Interviewer: The target is holo-[acyl-carrier-protein] synthase from Alphaproteobacteria.

Target sequence: MILGIGTDICDIRRIEESIEKHGERFLDKIYTPRERNYCDPKSGPATYYAKRWAAKEAVAKALAGARTKSLSWQDVEVSNDPSGRPSIVLHRGALKRMNSIMPSGFSGNIHLSLTDDYPYAQAFAVFEAVKLHSP

Starting minibinder: MTPARRRLYDKLDRVFREYGTPDQLALFKATRKLFDDGDSPDLIVTILELKFGPELVGRYPNQ

Folding the sequences together gives this model.
């Protein structure tokens, strides 16, 4: 069952300006080492970073943001499966948030779609509860 | 929190109370950790402009 959805649009030019102005201090605040390793070798890395910014924001919205505590951007990590499809890994407070709202007998799953059309990057997230199997 | 980060936080808190939606104010307050982690005011403003847009973050409070 779907528990939430979220979307976000990110201006790639603002990410580019942020990287120019602050360098690694900006990147290391927002992105995980895995995300850095994926984005840094790309031609035009700002596009890939902007998609990940949008993904983190979209996922935070999908997890229903009436919480008084912020989710850390690094607690929502974009990873790629072997086919190259993006997926979400939740850590620490974000993982605890997802688990805290799961109905008994369900586990959480997040679906992610990323796109860009310069100068914008967009993410869309669907948060669902998936029924666990009984032994 | 340093005095400079405290002044920035207090200024932005007034801006979000005057011009932000209730949801934007709640989300701004949830970003308190940026100010506590010792990030420079310029970096904090950069991140908040990405999250909320430069028009809102760049406003001056009415005082």
């Amino acid at each position: 069952m779907i528990l939430g959805i979220g979307t976000d649009i990110c201006d790639i030019r603002r990410i580019e300006e942020s990287i120019e102005k602050h360098g690694e201090r900006f990147l290391d605040k927002i992105y995980t080492p895995r995300e850095r390793n994926y984005c840094d070798p790309k031609s035009g890395p700002a596009t890939y970073y902007a998609k990940r910014w949008a993904a983190k924001e979209a996922v935070a919205k999908a997890l229903a943001g009436a919480r008084t505590k912020s989710l850390s951007w690094q607690d929502v990590e974009v990873s790629n499966d072997p086919s190259g499809r993006p997926s979400i890994v939740l850590h620490r407070g974000a993982l605890k948030r997802m688990n805290s709202i799961m109905p008994s007998g369900f586990s959480g799953n997040i679906h992610l779609s990323l796109t860009d059309d310069y100068p914008y990057a967009q993410a869309f997230a669907v948060f669902e509860a998936v029924k666990l199997h009984s032994p | 929190m340093t005095p400079a980060r405290r002044r920035l936080y207090d200024k932005l808190d007034r801006v979000f109370r005057e011009y932000g939606t209730p949801d934007q104010l709640a989300l701004f307050k949830a970003t308190r950790k940026l100010f506590d982690d010792g990030d420079s005011p310029d970096l904090i403003v950069t991140i908040l402009e990405l999250k909320f847009g430069p028009e809102l973050v760049g406003r001056y409070p009415n005082q």

Designer: Every structure here is computed, and each verdict on binding comes from assessing those models, with nothing measured.

Interviewer: The first mutant changes the binder's Leu27 to Asp, Glu49 to Ala and Pro61 to Lys. None of the original residues has a steady contact with the target. Is the predicted effect on affinity positive, negative or null?

Designer: Positive, so this mutant becomes the template, the design that further mutations build on. Ala49, in helix 3, makes a backbone hydrogen bond to the target's Arg14, while Asp27 and Lys61 make no steady contact. That bond may help, but the three mutations come together and none can take the credit alone.

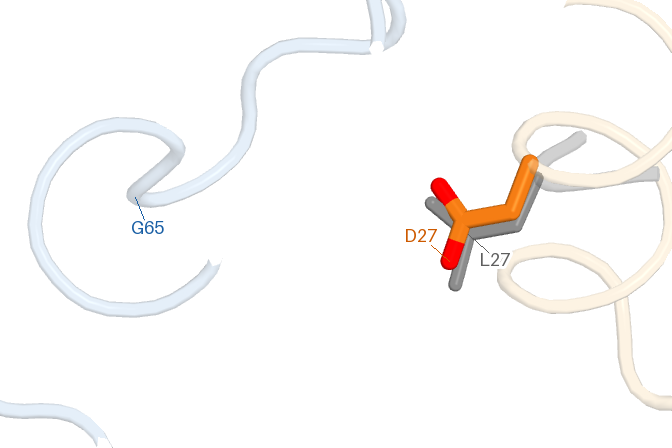
Leu27 to Asp near the target's Gly65, with the old side chain in gray, the new one in orange and the target in blue. Only one of the repeated predictions is pictured each time, with dashes for its possible hydrogen bonds; only those that persist from model to model count as bonds in the text.

Interviewer: The binder's Gly20 sits in a loop, out of contact with the target. Before I put Gly20 to Ala on the order sheet, is it predicted to hurt binding?

Designer: No, it's essentially neutral, and the template stays. Ala20 makes no contact either, and the loop seems to have room for a methyl group.

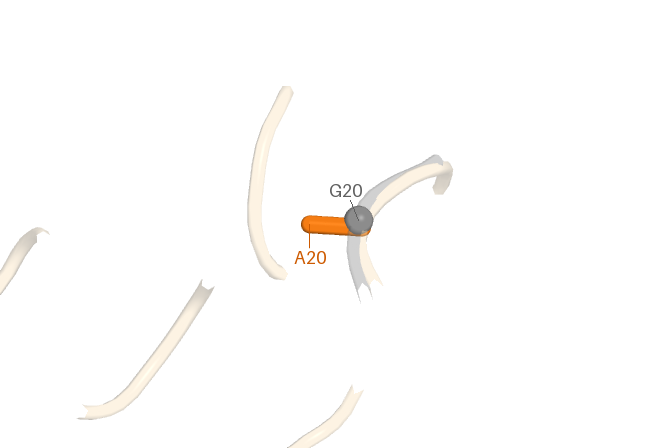
Gly20 to Ala, with no target residue near enough to draw.

Interviewer: Arg5, in the binder's first helix, also has no lasting contact. Is Arg5 to Gln tolerated without loss of affinity?

Designer: Yes, predicted affinity is about unchanged, and the template keeps Arg5. Gln5 stays off the target too, so this charge appears dispensable.

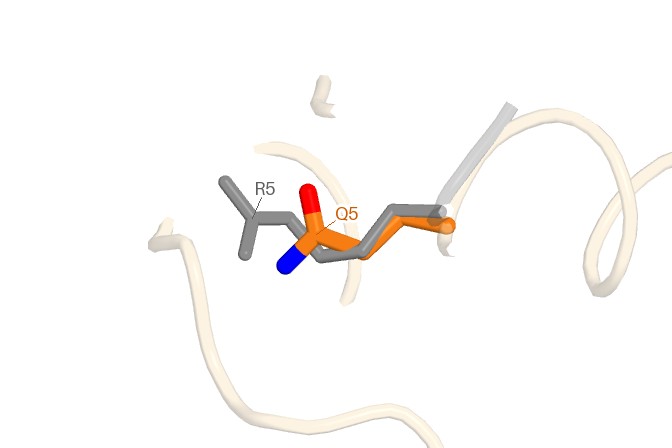
Arg5 to Gln, with no target residue close enough to show.

Interviewer: Lys51, in binder helix 3, rests against the target's Trp53 and forms a salt bridge with its Glu57. Which way does Lys51 to Phe move predicted affinity?

Designer: Down, so Lys51 stays. Phe51 lies against the target's Glu57 and Trp73, and the binder's Asp27 gains contact with target Lys69, including a hydrogen bond to its backbone. But the salt bridge is gone. Leaving a carboxylate beside a nonpolar ring probably costs more than the new contacts return.

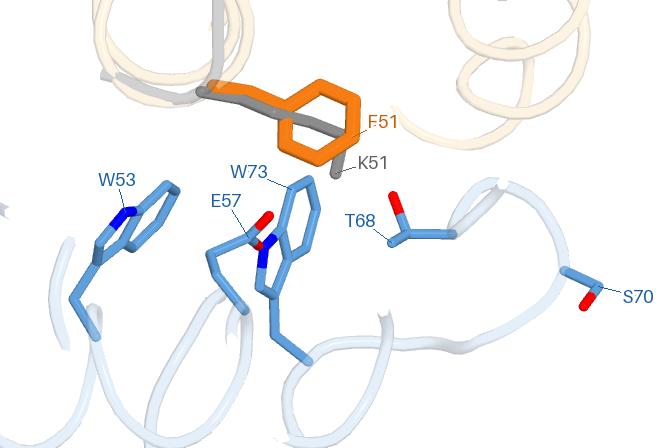
Lys51 to Phe, with the target's Trp53, Glu57 and Trp73.

Interviewer: Take Ala30 to Ile, Leu43 to Phe and Ala49 to Val together. Ala30 touches the target's Ser70, Leu43 covers its His22, Arg25 and Phe26, and Ala49 bonds to its Arg14. Would this hurt binding?

Designer: Yes, predicted binding suffers, and none is kept. Ile30 adds the target's Thr68 and Phe43 adds its Lys29, but Val49 only grazes Arg14, without the hydrogen bond. The binder's Asp39 and Asp42 gain salt bridges to target Arg25 and Lys21, while its Asp39 and Ile47 stop packing against Lys29. The added bulk may disturb the fit, though I can't single out a mutation.

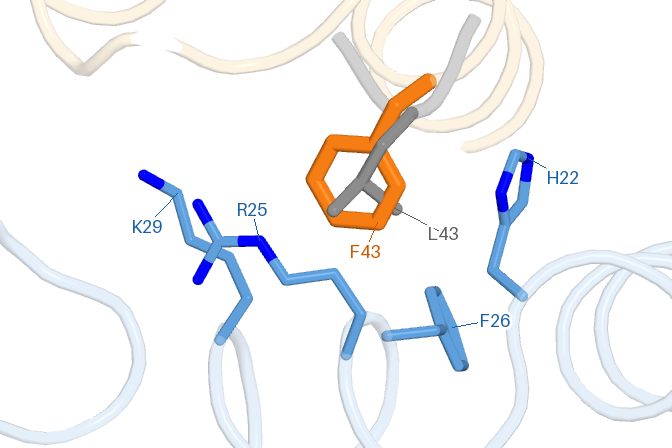
Leu43 to Phe, with the target's His22, Arg25, Phe26 and Lys29.

Interviewer: The binder's Asp39, in a loop, lies against the target's Lys29 and pairs with its charge. Is Asp39 to Glu tolerated?

Designer: Yes, with predicted affinity about the same, so the template is unchanged. Glu39 keeps both the packing and the salt bridge. A flexible lysine can presumably meet an acid of either length.

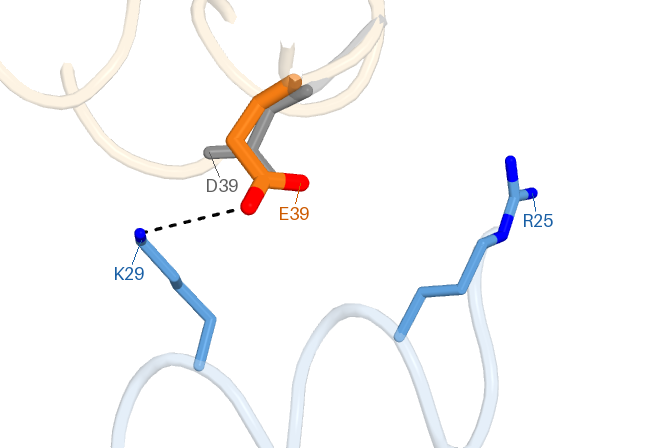
Asp39 to Glu, with the target's Arg25 and Lys29.

Interviewer: Asp10, in binder helix 1, has no steady partner on the target. Is the effect of Asp10 to Arg positive, negative or null?

Designer: Positive in the prediction, and this is the new template. Arg10 makes no steady target contact itself. The gains are in helix 2, where the binder's Thr31 meets the target's Trp73, and its Leu34 touches target Ser72 and makes a backbone hydrogen bond to Lys29. Reversing the charge may alter how the binder's helices settle, but the contacts don't show how.

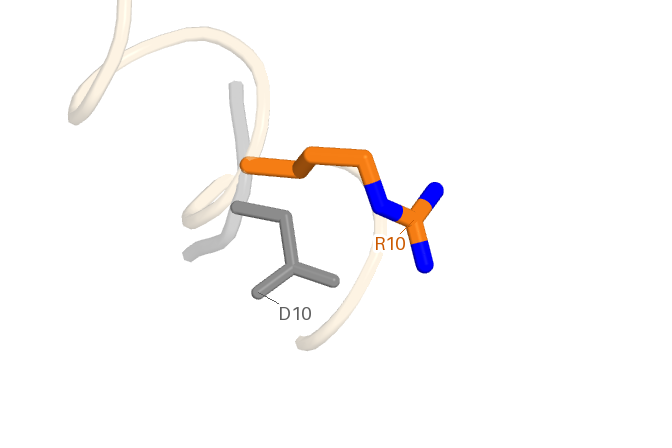
Asp10 to Arg, with no target residue near enough to appear.

Interviewer: Asp42, in binder helix 3, only brushes the target's Lys21 and His22. Before I order Asp42 to Glu, does it hurt binding?

Designer: Yes, predicted binding weakens, so Asp42 stays. Glu42 brushes only His22. The binder's Asp37 gains a salt bridge to target Lys29, but the contacts that arrived with Arg10, at Thr31 and Leu34, disappear. That loss may explain the result, though why a longer acid causes it is unclear.

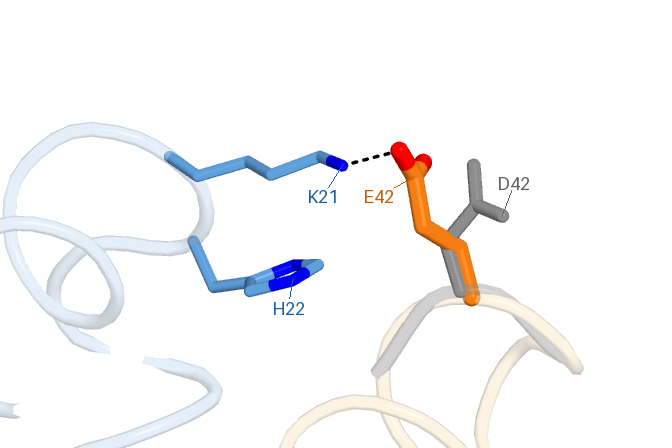
Asp42 to Glu, with the target's Lys21 and His22.

Interviewer: Back to the binder's Lys51, which touches the target's Trp53 and pairs with its Glu57. Is Lys51 to Arg tolerated without loss?

Designer: Yes, modelled affinity holds about level, and the template keeps lysine. Arg51 preserves the salt bridge and leans on the target's Trp73 instead of Trp53. Phenylalanine also reached Trp73 yet fared worse, which suggests that positive charge is what matters here.

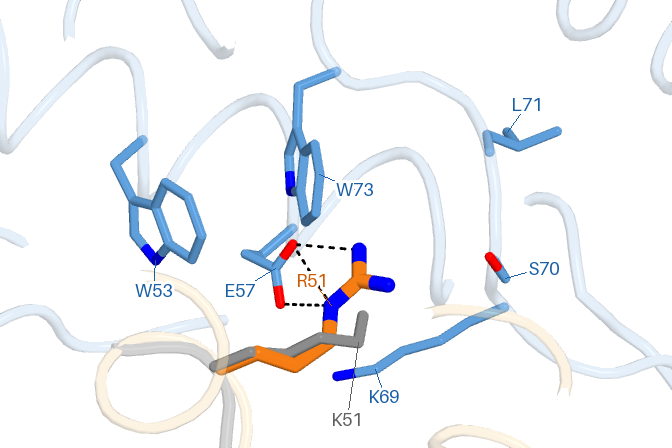
Lys51 to Arg, with the target's Trp53, Glu57 and Trp73.

Interviewer: Thr46, in binder helix 3, sits against the target's Ser18 and His22 and hydrogen-bonds to the histidine. What does Thr46 to Ser do to affinity?

Designer: The predicted effect is negative, so Thr46 remains. Ser46 keeps the hydrogen bond but loses the packing against both residues. Again the binder's Asp37 pairs with target Lys29 while the recently gained Thr31 and Leu34 contacts vanish. Threonine's methyl group probably helps seat the helix, which a hydroxyl alone can't do.

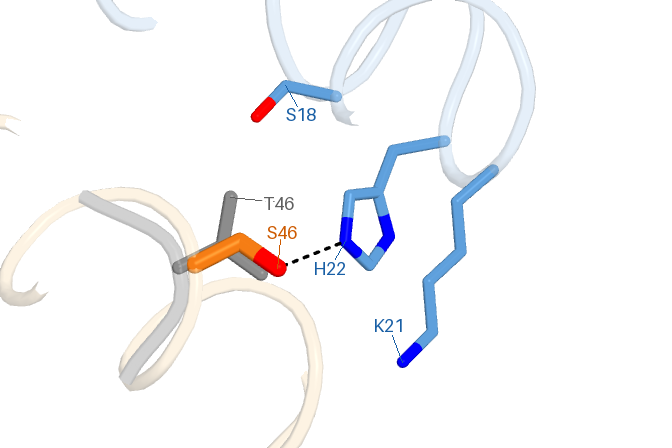
Thr46 to Ser, with the target's Ser18, Lys21 and His22.

Interviewer: Leu50, in the same helix, nestles among the target's Arg14, Ile15, Phe26 and Trp53. Would ordering Leu50 to Phe cost me binding?

Designer: Yes, predicted binding suffers badly, and Leu50 stays. Phe50 keeps those neighbours and adds the target's Cys10. The binder's Asp42 gains contacts with target Lys21 and His22, but its Thr46 comes away from Ser18. The ring is probably too large or the wrong shape for this pocket, so touching more residues doesn't mean fitting better.

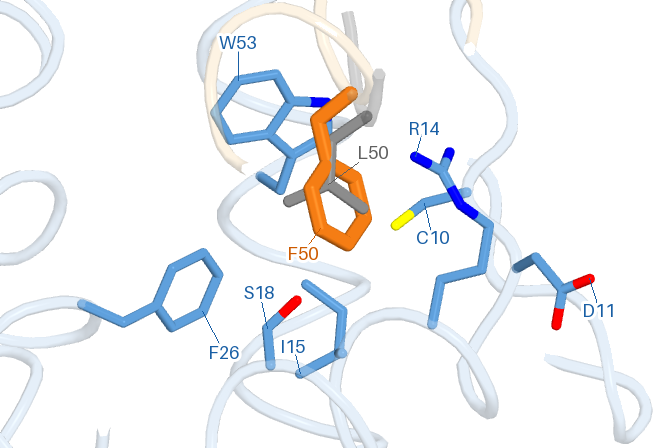
Leu50 to Phe, with the target's Cys10, Arg14, Ile15, Phe26 and Trp53.

Interviewer: Consider Leu34 to Glu, Asp42 to Ala and Ile47 to Ala. Leu34 has its backbone bond to the target's Lys29 and lies along Leu71, Ser72 and Trp73. Asp42 skims target Lys21 and His22, and Ile47 contacts Phe26, Lys29, Ile30, Trp53 and Trp73. Is the combination tolerated?

Designer: No, affinity is predicted to fall, and the template stands. Glu34 adds hydrogen bonds to the target's Ser72 but leaves Leu71, and Ala42 just skims His22. Ala47 hardly reaches the two tryptophans. The binder's Thr46 picks up target Phe26, while its Asp39 stops packing on Lys29. Emptying the hydrophobic site around position 47 is a plausible cause, although this mutant doesn't isolate it.

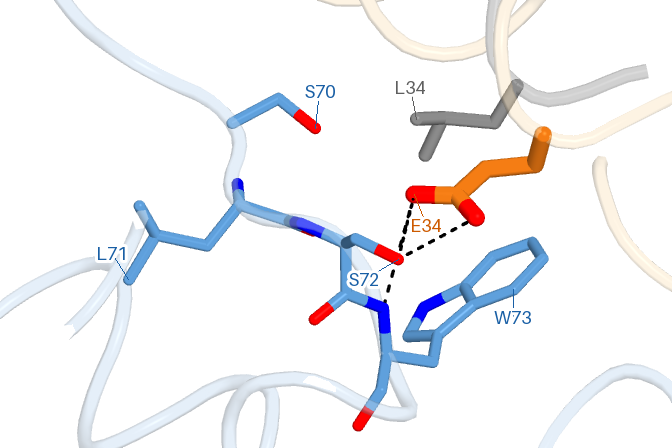
Leu34 to Glu, with the target's Ser70, Leu71, Ser72 and Trp73.

Interviewer: What about Leu50 to Gln, where the binder's leucine meets the target's Arg14, Ile15, Phe26 and Trp53? Positive, negative or null?

Designer: Strongly negative in the prediction, so it isn't kept. Gln50 holds on to only Ile15 and Trp53. The binder's Asp37 again pairs with target Lys29 as Thr31 and Leu34 lose contacts. A polar amide likely suits this greasy pocket poorly. Taken with the phenylalanine result, the site seems to need both leucine's shape and its hydrophobicity.

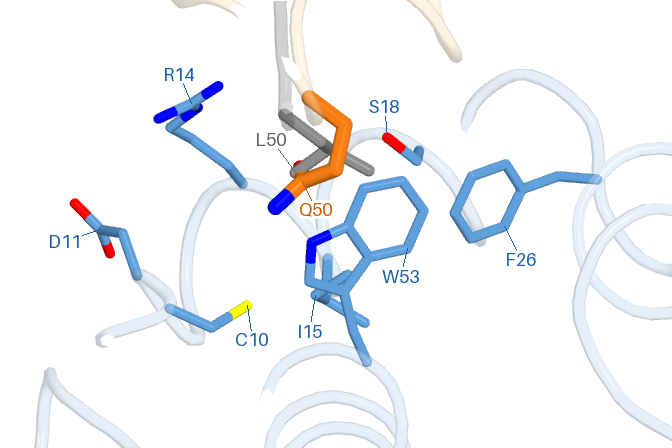
Leu50 to Gln, with the target's Arg14, Ile15, Phe26 and Trp53.

Interviewer: Now Asp27 to Glu, Leu34 to Met and Phe35 to Leu. Asp27 grazes the target's Ser70, Leu34 engages its Lys29 and Leu71 through Trp73, and Phe35, in a binder loop, lies against Lys29 and Trp73. Does this set hurt binding?

Designer: Yes, computed binding is weaker, and none carries forward. Glu27 grazes the target's Thr68 as well, and Met34 adds Ser70 to leucine's contacts. However, Leu35 loses Lys29, and the binder's Ile47 loses target Trp53. Looser packing may be responsible, but the blame can't be assigned to one mutation.

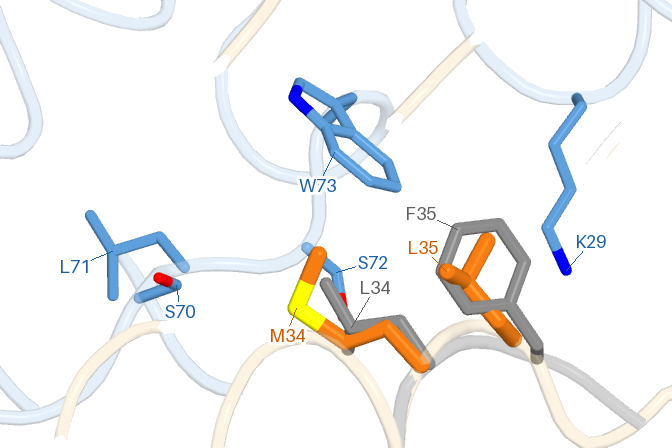
Leu34 to Met and Phe35 to Leu, with the target's Lys29, Ser70, Leu71, Ser72 and Trp73.

Interviewer: Ala30, in binder helix 2, fits against the target's loop at Lys69 and Ser70. Is Ala30 to Asn tolerated?

Designer: No, predicted affinity is lost, so Ala30 stays. Asn30 hydrogen-bonds to the backbone of the target's Thr68 but gives up both packing contacts. A small side chain probably lets the helix lie close to this loop. That fits the earlier mutant with Ile30, although it carried other mutations.

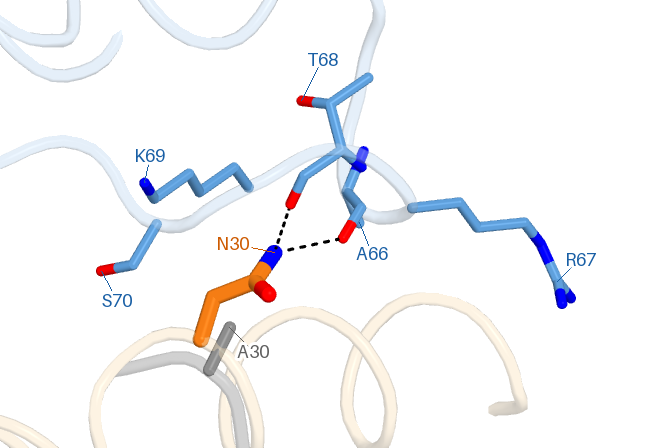
Ala30 to Asn, with the target's Thr68, Lys69 and Ser70.

Interviewer: The binder's Asp42 has only its light touch on the target's Lys21 and His22. Does Asp42 to Asn raise affinity, lower it or neither?

Designer: Neither, by the prediction, and the template keeps aspartate. Asn42 just brushes His22. Since removing the charge is harmless and lengthening the side chain is not, size may matter more than charge here.

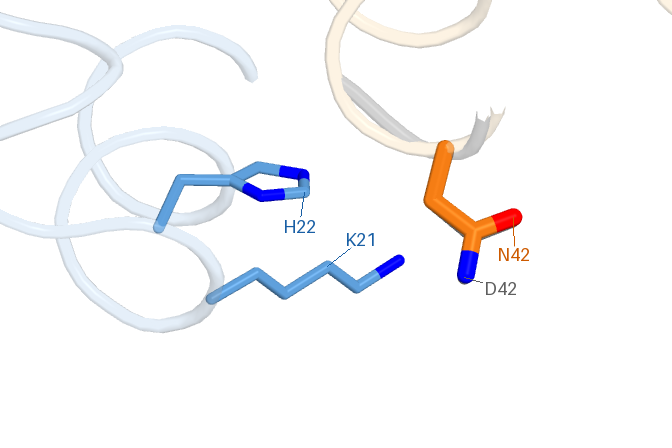
Asp42 to Asn, with the target's Lys21 and His22.

Interviewer: The binder's Phe35 rests on the target's Lys29 and Trp73. Before Phe35 to Tyr goes on the order sheet, does it hurt binding?

Designer: Yes, it's expected to weaken binding, so Phe35 remains. Tyr35 keeps both contacts, but the binder's Thr31 loses Trp73. The extra hydroxyl may nudge the packing around that tryptophan, though the contacts explain this only partly.

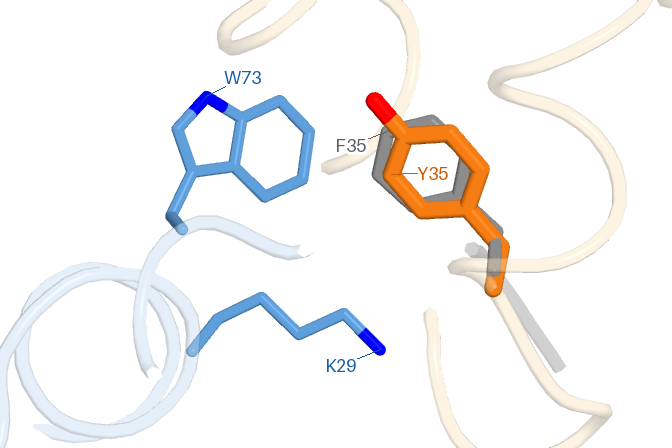
Phe35 to Tyr, with the target's Lys29 and Trp73.

Interviewer: Ile47, in binder helix 3, contacts the target's Phe26, Lys29, Ile30, Trp53 and Trp73. Is Ile47 to Phe tolerated without loss of affinity?

Designer: No, modelled affinity drops, and Ile47 stays. Phe47 loses Trp53 while keeping the others. The binder's Thr46 gains target Phe26, and its Asp39 no longer packs against Lys29. A flat ring apparently fills this space less well than a branched aliphatic side chain.

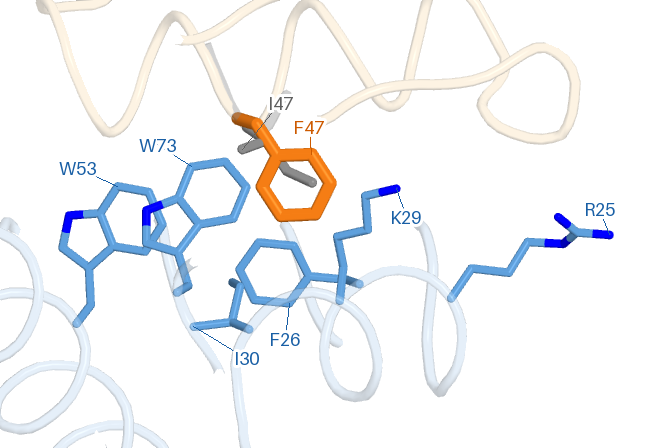
Ile47 to Phe, with the target's Phe26, Lys29, Ile30, Trp53 and Trp73.

Interviewer: Take Asp23 to Glu, Ile47 to Gln and Ala49 to Pro. Asp23, in binder helix 2, has no steady contact, Ile47 fills that same hydrophobic site, and Ala49 bonds to the target's Arg14. Is the effect positive, negative or null?

Designer: Strongly negative as predicted, and the mutant is dropped. The model can't place this binder on the target reliably, so there are no contacts to describe. Proline may distort helix 3, and glutamine puts a polar group in a nonpolar site, but their effects can't be separated.

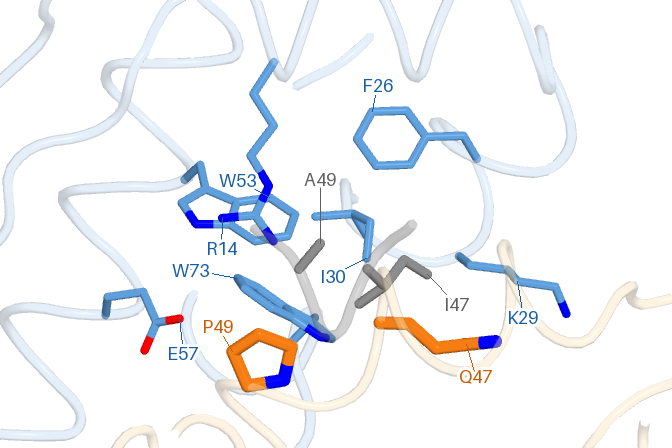
Ile47 to Gln and Ala49 to Pro, with the target's Arg14, Phe26, Ile30, Trp53 and Trp73.

Interviewer: Which design comes out best overall?

Designer: The template carrying Asp10 to Arg, Leu27 to Asp, Glu49 to Ala and Pro61 to Lys. It is predicted to bind far better than the starting design, and its modelled interface is confident.

Final sequence: MTPARRRLYRKLDRVFREYGTPDQLADFKATRKLFDDGDSPDLIVTILALKFGPELVGRYKNQ

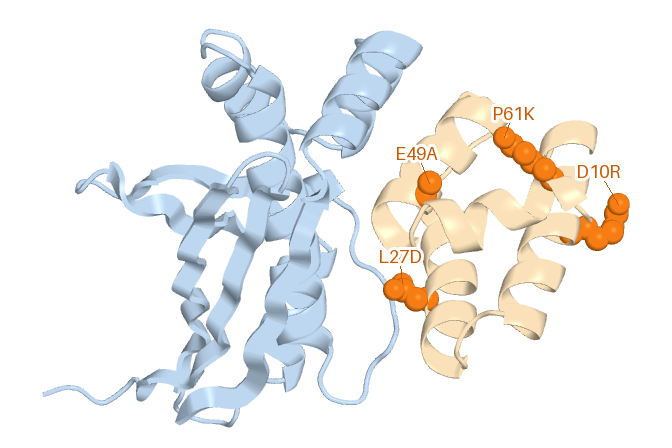
The whole final complex, with the target in pale blue, the binder in pale orange and the side chains that differ from the start as orange spheres.

Interviewer: What does this target want from a binder?

Designer: The predictions favor a helix with well-fitted aliphatic side chains: Leu50 among the target's Ile15, Phe26 and Trp53, Ile47 reaching both Trp53 and Trp73, and Leu43 over His22, Arg25 and Phe26. Around these, they favor Thr46 for both packing and hydrogen bonding at the target's His22, and lysine or arginine at 51 facing its Glu57. Either acid at 39 serves the target's Lys29, and Ala49 offers a backbone bond to its Arg14.

Along the target's loop and Trp73, the models favor a small Ala30 with Thr31, Leu34 and Phe35. Arg10 appears to support that contact from a distance.

They argue against aromatic rings at binder positions 47, 50 and 51, a polar side chain at 50, a longer acid at 42 and an added hydroxyl at 35. They also warn against trading close packing for a hydrogen bond, as at position 30.